Minibinder variants against a viral histone-like protein

The target was a viral histone-like protein from Bacteroidaceae.

Target sequence: MAILFDWYEDPKPSNKQQGENGNTLHPRIKYNGSTGTDVLRRRIQERCSLTETDVTAVLDALSHIMGQELAEGRQVHLDGIGYFHPCLTTTEPVTVDTKRKVTKVKLKAIQFRADQTLKNEFGVLKVKNLKGGLDFTQLTNEEIDLQLTKYFRTHPFMRRHDFQYLCGMTRSTAMRHIRRLRDEGKLKNMGGAMQPIYVPGSGYYGNNKEVSVKTE

Starting minibinder: SEEERFREFLRMYLRTARRIFEHFLERFLQAGPGASEEQLRAFLREYMYFARILYRKMKEDFFSQ

The predicted pose of the binder on its target:
Amino acid sequence: MAILFDWYEDPKPSNKQQGENGNTLHPRIKYNGSTGTDVLRRRIQERCSLTETDVTAVLDALSHIMGQELAEGRQVHLDGIGYFHPCLTTTEPVTVDTKRKVTKVKLKAIQFRADQTLKNEFGVLKVKNLKGGLDFTQLTNEEIDLQLTKYFRTHPFMRRHDFQYLCGMTRSTAMRHIRRLRDEGKLKNMGGAMQPIYVPGSGYYGNNKEVSVKTE
Amino acid sequence: SEEERFREFLRMYLRTARRIFEHFLERFLQAGPGASEEQLRAFLREYMYFARILYRKMKEDFFSQ
């Protein structure tokens, strides 16, 4: 069994270190469903002599007691599972001059850090890249034309990020292809530089006009 | 101000919408003198549909930045 994922582009930094080689990518998991407590209780019951009612009682007690320990500012460690700890934040920006600063503190989250024992259940990590992320940025020009023809059948215009998503490209790769396609007359920008809006050029991607006039 | 930003958006939108109208108009004119009143109505409906979607999408992008 393999964990399914897609590649996604990281946010572009504001300086030059990303402009030469394109943006970095991160994997995003595509979950293969979820397992609820009722299934977990049954599977626990099958591995031990406890009843389903016993398992429920243990889980309920654990949830309550763990919550009490965390609320006292303590970490909770479950051997073989991991650590839980509370994280705080503020309800508004706080400075040294802010009055009643304590009243502006709230619980942000309960964070979890897995034990190595739990991580070891993965064994040798097996992953599978789903088609639909940025992993296939090497489309041929002909494949790009096919994607654009399909896209413009149902969409009147295309934004920059629409093209990135359609073709699974980084921003820099997409901008190179858009520049090429505009130079070839296949795309026209009807918007401005700040909000480009691309439409098919004459004779391309379903924009079929007087071909007979041009082919004489 | 908020009003100035909205006016800036409208200018950008209307410029883009005009260019798209001209793009659709070029296609319609190549249908030739045989174009019917129903074809004209279909052209205008298609343009107005695109112009509405364009307004929504451009407004969303402009004011989310």
């Amino acid at each position: 069994m393999a964990i399914l994922f897609d590649w996604y582009e990281d946010p572009k930094p504001s300086n030059k270190q990303q402009g030469e080689n394109g943006n970095t990518l991160h994997p995003r998991i595509k979950y293969n469903g979820s397992t609820g407590t009722d299934v977990l209780r049954r599977r626990i019951q099958e591995r031990c002599s406890l009843t389903e009612t016993d398992v429920t009682a243990v889980l309920d007690a654990l949830s309550h007691i763990m919550g009490q320990e965390l609320a006292e500012g303590r970490q909770v460690h479950l051997d073989g599972i991991g650590y839980f700890h509370p994280c705080l934040t503020t309800t508004e920006p706080v400075t040294v001059d802010t009055k009643r600063k304590v009243t502006k503190v709230k619980l942000k989250a309960i964070q979890f850090r897995a034990d190595q024992t739990l991580k070891n259940e993965f064994g040798v990590l097996k992953v599978k890249n789903l088609k639909g992320g940025l992993d296939f940025t090497q489309l041929t020009n002909e494949e790009i034309d096919l994607q654009l023809t399909k896209y413009f059948r149902t969409h009147p215009f295309m934004r920059r990020h629409d093209f990135q998503y359609l073709c699974g490209m980084t921003r820099s790769t997409a901008m190179r292809h858009i520049r090429r396609l505009r130079d070839e007359g296949k795309l026209k920008n009807m918007g401005g530089a700040m909000q480009p809006i691309y439409v098919p050029g004459s004779g391309y991607y379903g924009n079929n006009k007087e071909v007979s006039v041009k082919t004489e | 101000s908020e009003e100035e930003r909205f006016r800036e958006f409208l200018r950008m939108y209307l410029r883009t919408a005009r260019r798209i109208f001209e793009h659709f108009l070029e296609r319609f004119l190549q249908a030739g003198p045989g174009a019917s009143e129903e074809q004209l109505r279909a052209f205008l409906r298609e343009y107005m549909y695109f112009a509405r979607i364009l307004y929504r999408k451009m407004k969303e992008d402009f004011f989310s930045q």

All structures and binding effects described here were predicted by computation, and none was measured in a laboratory.

The first design made the binder mutations T16S and R19T, and the modelled interaction got weaker. On the binder's first helix, T16 had rested against target M190, G191 and I197, while R19 had hydrogen-bonded to the backbone of M190 and G191. The variant could not be placed reliably, but threonine was probably too short to replace arginine's bonds.

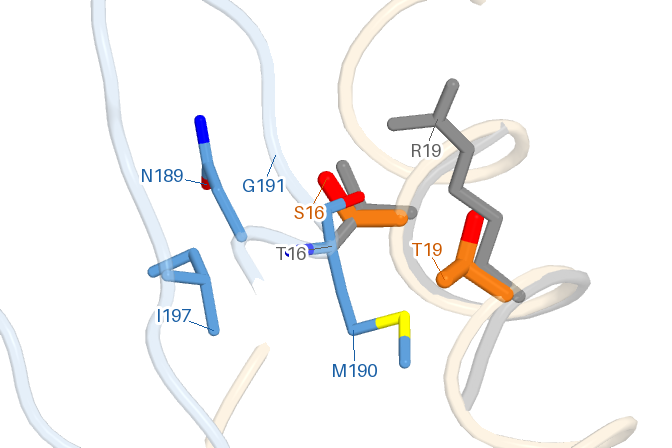
T16S and R19T on the earlier pose near target M190, G191 and I197, with old side chains gray, new ones orange and target residues blue. These views use one predicted model apiece and draw its polar contacts as dashes; a bond that most other predictions lack is treated as absent in the text.

F50Y with L54V, on the second helix of the starting design, was computed to be strongly unfavorable. F50 had touched target P156, and L54 had lain against target F157 and I197. No dependable arrangement emerged for the variant. Valine may have been unable to reach that hydrophobic pair as leucine did.

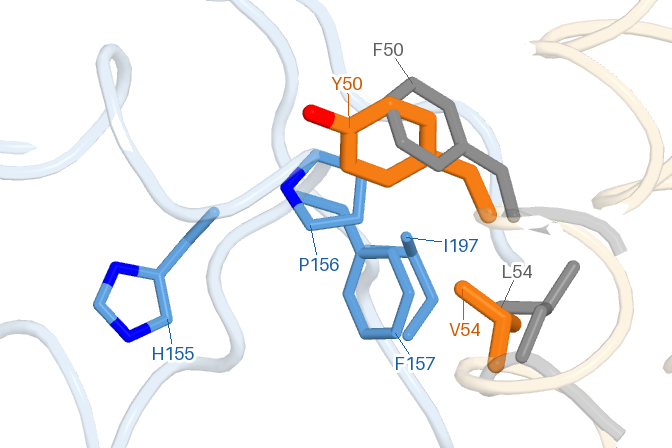
F50Y and L54V on the earlier pose, beside target P156, F157 and I197.

Pairing R19V with Q30D made the modelled interaction much weaker than that of the start. Binder Q30 had made no consistent contact, whereas R19 had donated hydrogen bonds to the target backbone, which a valine side chain cannot do. That loss was the likelier cause, although the new binding geometry was uncertain.

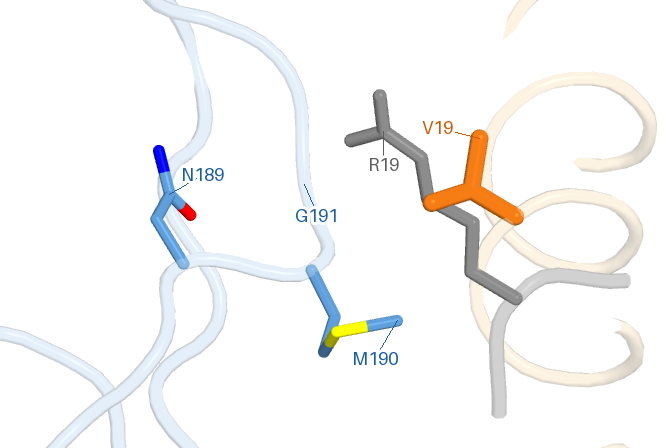
R19V beside target N189, M190 and G191.

T16E and H23D together were computed to be unfavorable. Binder T16 and H23 had both met target M190, with H23 also reaching V199. The variant had no trustworthy placement, but two carboxylates would plausibly be costly to bury against this largely nonpolar surface.

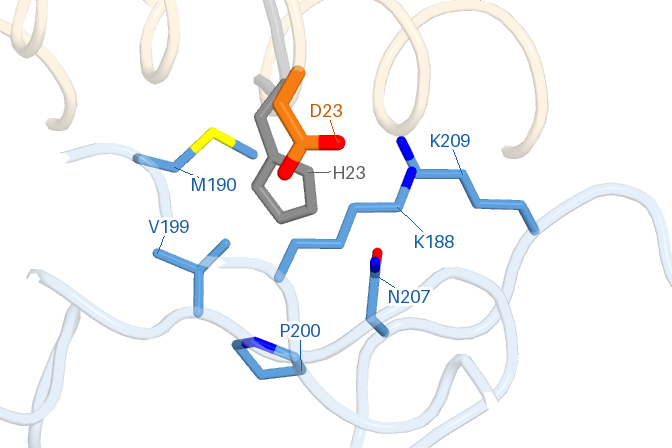
H23D on the earlier pose, with target K188, M190, V199 and P200.

The modelled interaction became much weaker with H23V and L54H. These mutations shortened the binder side chain facing target M190 and V199 and put a polar ring where leucine had met target F157 and I197. Either could have done the damage, and the complex was too uncertain to separate them.

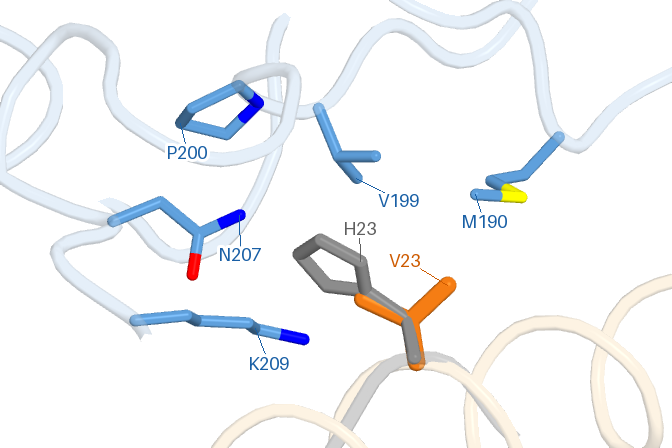
H23V on the earlier pose, near target M190, V199 and P200.

A design carrying F50L and L54A was computed to be highly unfavorable. Both mutations shrank side chains that had covered the target's P156, F157 and I197. Less buried hydrophobic surface was a reasonable explanation, though the new contacts could not be established.

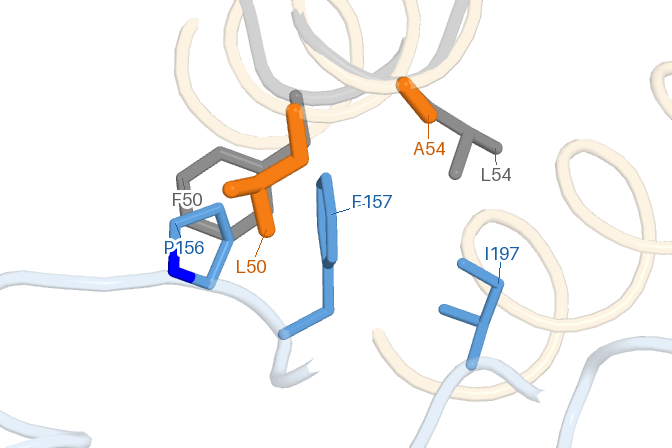
F50L and L54A on the earlier pose, facing target P156, F157 and I197.

With I53L and D61V, the modelled interaction weakened sharply. On the second helix, I53 had touched target F157, and D61 had formed a salt bridge with target R159. The prediction did not settle on a binding mode. Removing the charge seemed more consequential than exchanging similar hydrophobic residues, but neither mutation was tested alone.

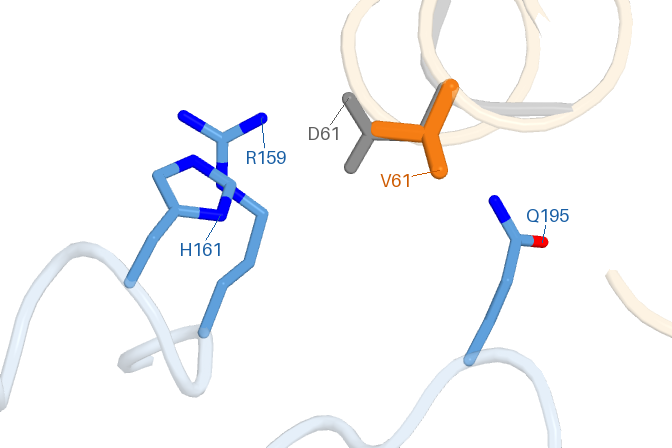
D61V on the earlier pose, near target R159, H161 and Q195.

K57E combined with M58N was computed to be very unfavorable, leaving the start as the best design so far. Binder K57 had lain against target F157 and the like-charged R159, so reversing its charge could in principle have helped. However, M58 had contacted target Q195 and I197, and the shorter, polar asparagine may have given up that packing. Without a reliable structure, the effect of the charge reversal stayed unknown.

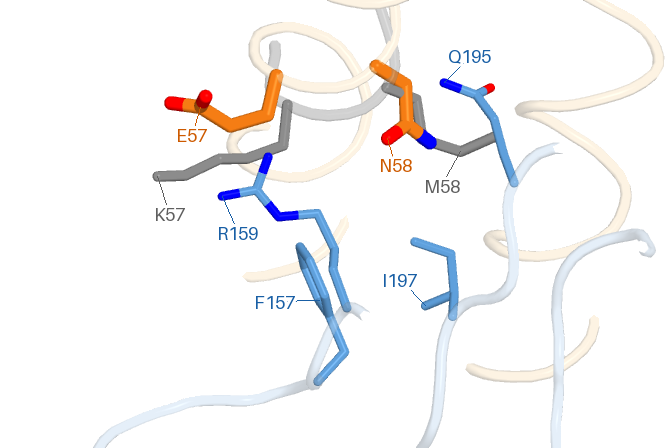
K57E and M58N on the earlier pose, with target F157, R159, Q195 and I197.

G32N and F50Y made the modelled interaction much stronger, and this became the best design so far. Binder position 32, in the loop between the helices, had no regular target contact before or after, and Y50 met target P156 as F50 had. The binder shifted, bringing its F24 against P156 and taking its T16 off target M190. These contacts did not readily explain so large a gain. Since F50Y was acceptable here, L54V became the main suspect in their earlier pairing.

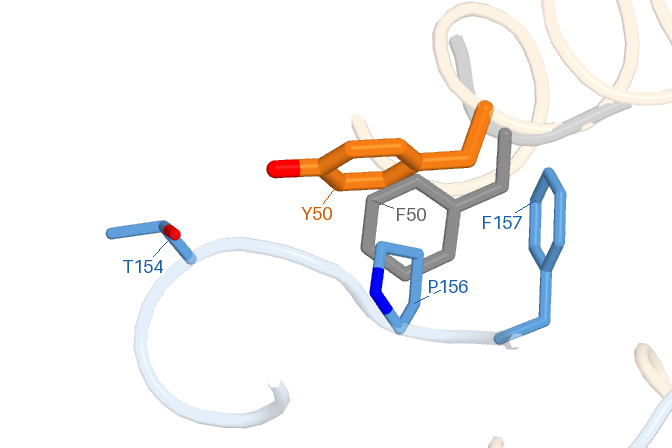
F50Y near target T154, P156 and F157, with the old binder laid onto the new pose.

Added to that design, H23K and L54V were computed to be strongly unfavorable. Lysine replaced the ring that had rested on target M190 and V199, and valine again shortened the side chain facing target F157 and I197. The variant's position was unresolved, but the result fitted a need for leucine at binder position 54.

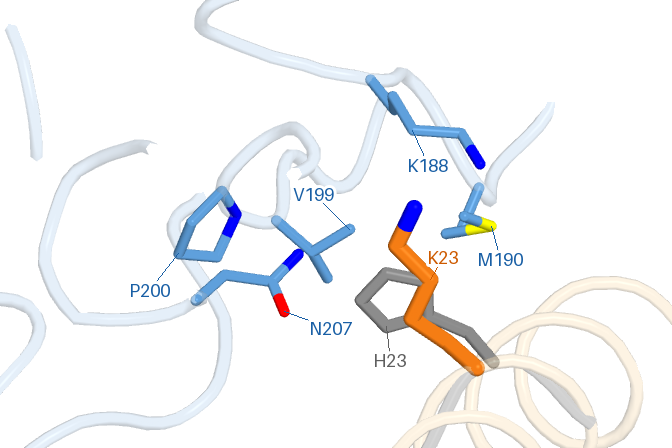
H23K on the earlier pose, beside target K188, M190, V199 and P200.

T16S with F62I left the modelled interaction far weaker than in the best design so far. Binder T16 had sat against target G191 and I197, which serine, lacking the methyl group, only grazed. I62 made fuller contact with target Q195 than F62 had, and binder I53 gained contact with target F157. However, Q195 lost its contact with binder M12 and its hydrogen bond to the M58 backbone, and the losses apparently outweighed the gains.

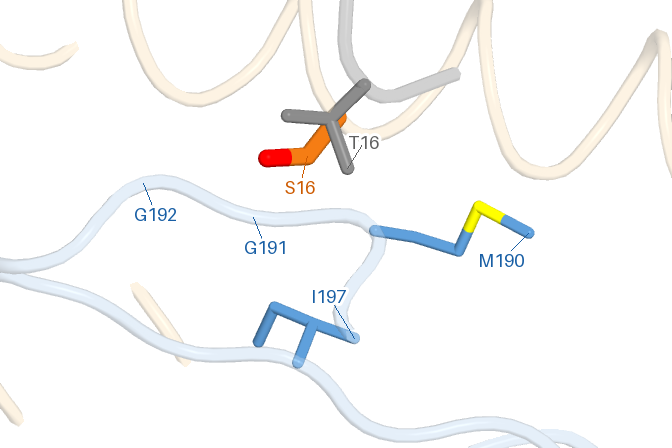
T16S beside target M190, G191, G192 and I197.

The mutations R19V and Q30W were computed to be markedly unfavorable. V19 still touched target M190 but lost arginine's hydrogen bonds to the backbone of N189, M190 and G191, and binder T16 came away from target I197. W30 spread over target K209, E210 and V211, where Q30 had met only K209. The added surface seemed a poor exchange for those bonds.

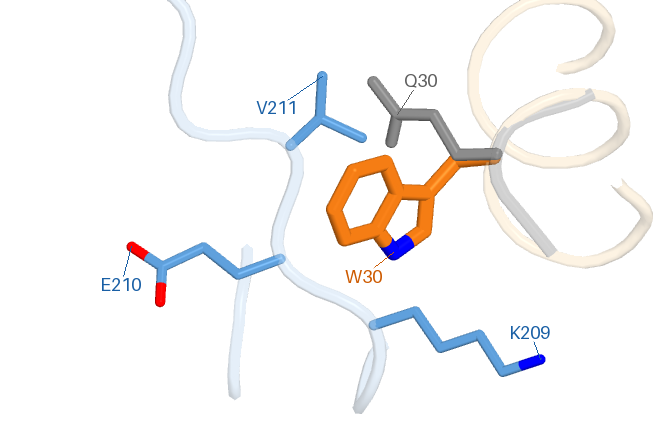
Q30W near target K209, E210 and V211, with the old binder laid onto the new pose.

The modelled interaction got stronger with I20A and Y50W, and both were carried forward. W50 extended beyond target P156 to T154 and F157, while A20 kept the contact with target M190 and added F157. As the binder shifted, its T16 regained M190, its F24 reached F157, and its H23 hydrogen-bonded to the backbone of target P200. The small alanine may have let the first helix settle closer, though the larger ring could also have contributed.

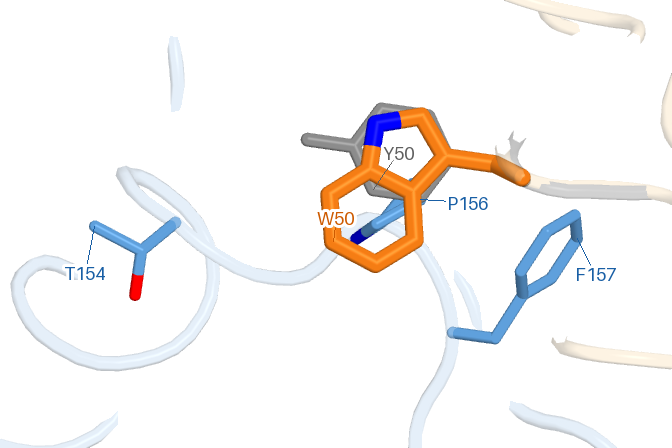
Y50W with target T154, P156 and F157, the old binder overlaid on the new pose.

On this background, F28L and D61A were computed to be highly unfavorable. Binder F28 had not steadily touched the target, while D61 had held the salt bridge to target R159. No credible complex was obtained. Loss of the charge pair was again a likely cause, though F28L might have disturbed the binder's own fold.

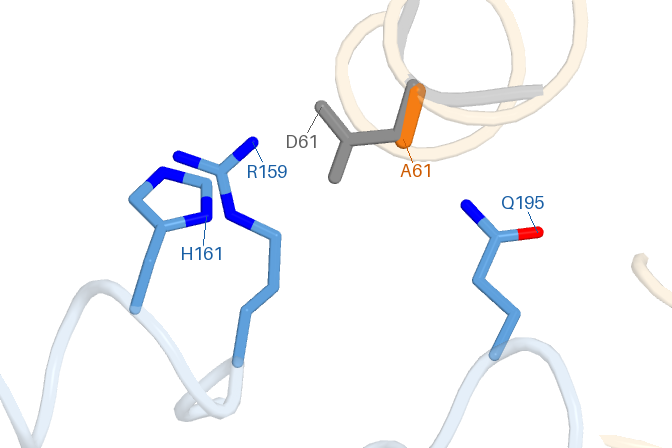
D61A on the earlier pose, near target R159, H161 and Q195.

Introducing F24M and D61Q weakened the modelled interaction greatly. Binder F24 had spanned target P156, F157, V199 and P200, of which methionine kept only P156. The neutral Q61 lost the salt bridge and lay against target Q195 instead. The binder moved, so that W50 gained target H155, but T16 lost target M190 and G191, and A20 lost F157. Neither mutation was kept.

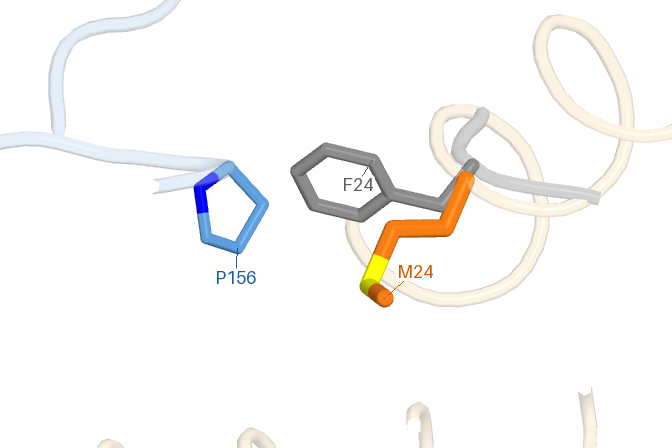
F24M beside target P156, with the old binder laid onto the new pose.

F24L with W50Y was computed to be favorable against the best design so far, and both were retained. L24 touched only target F157, so the broad reach of F24 was evidently dispensable in this setting. Y50 stayed against target P156 and F157 and replaced tryptophan's simple contact with T154 by a hydrogen bond to its backbone. Binder Y47 also reached F157, and R27 reached target S202. The new bond may have helped, but the two mutations could not be credited separately.

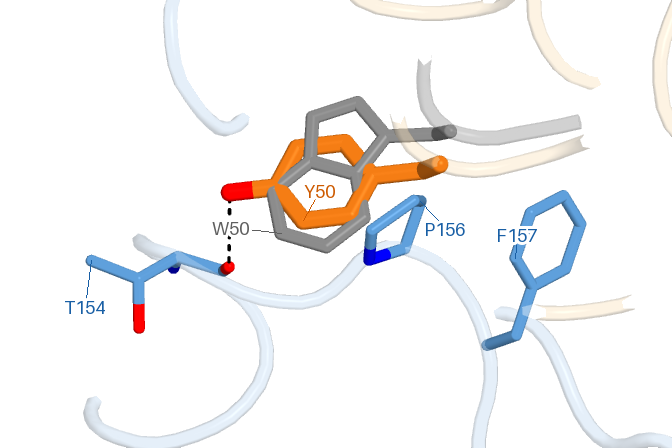
W50Y beside target T154, P156 and F157.

That design was the best overall, with a much stronger modelled interaction than the start, from which it differed by I20A, F24L, G32N and F50Y.

Final minibinder: SEEERFREFLRMYLRTARRAFEHLLERFLQANPGASEEQLRAFLREYMYYARILYRKMKEDFFSQ

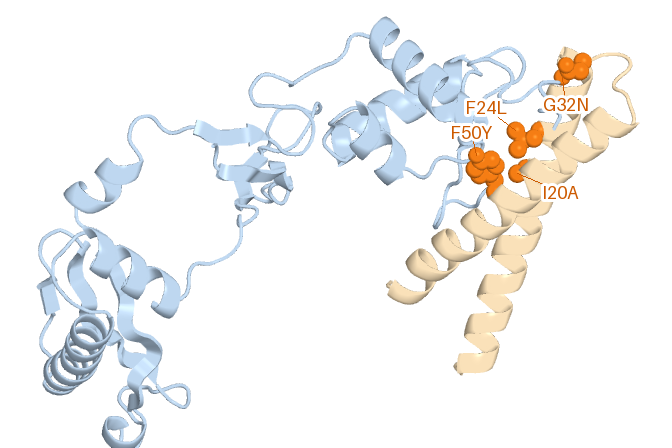
The final complex, with the target pale blue, the binder pale orange and side chains that differ from the start as orange spheres.

The predictions favored a binder that covered the target's P156, F157, M190 and I197 with well-fitted, mostly nonpolar side chains. In the best design, binder A20, L24, Y47, Y50 and L54 surrounded F157, while T16, L54 and M58 met I197. The preferred combination had a small residue at 20, leucines at 24 and 54, and at 50 an aromatic ring able to donate a hydrogen bond. Around that patch, binder R19 bonded to the target backbone at N189 and M190, H23 at P200, and R27 at G201 and Y204, while the acidic D61 paired with target R159.

The predictions went against designs that shortened R19, neutralized D61, made L54 smaller or polar, or replaced T16 or H23, and against K57E with M58N. Because mutations always came in pairs, these preferences were inferences, best supported where different pairings agreed: arginine at binder position 19, leucine at 54 and a negative charge at 61, together with threonine at 16 and histidine at 23.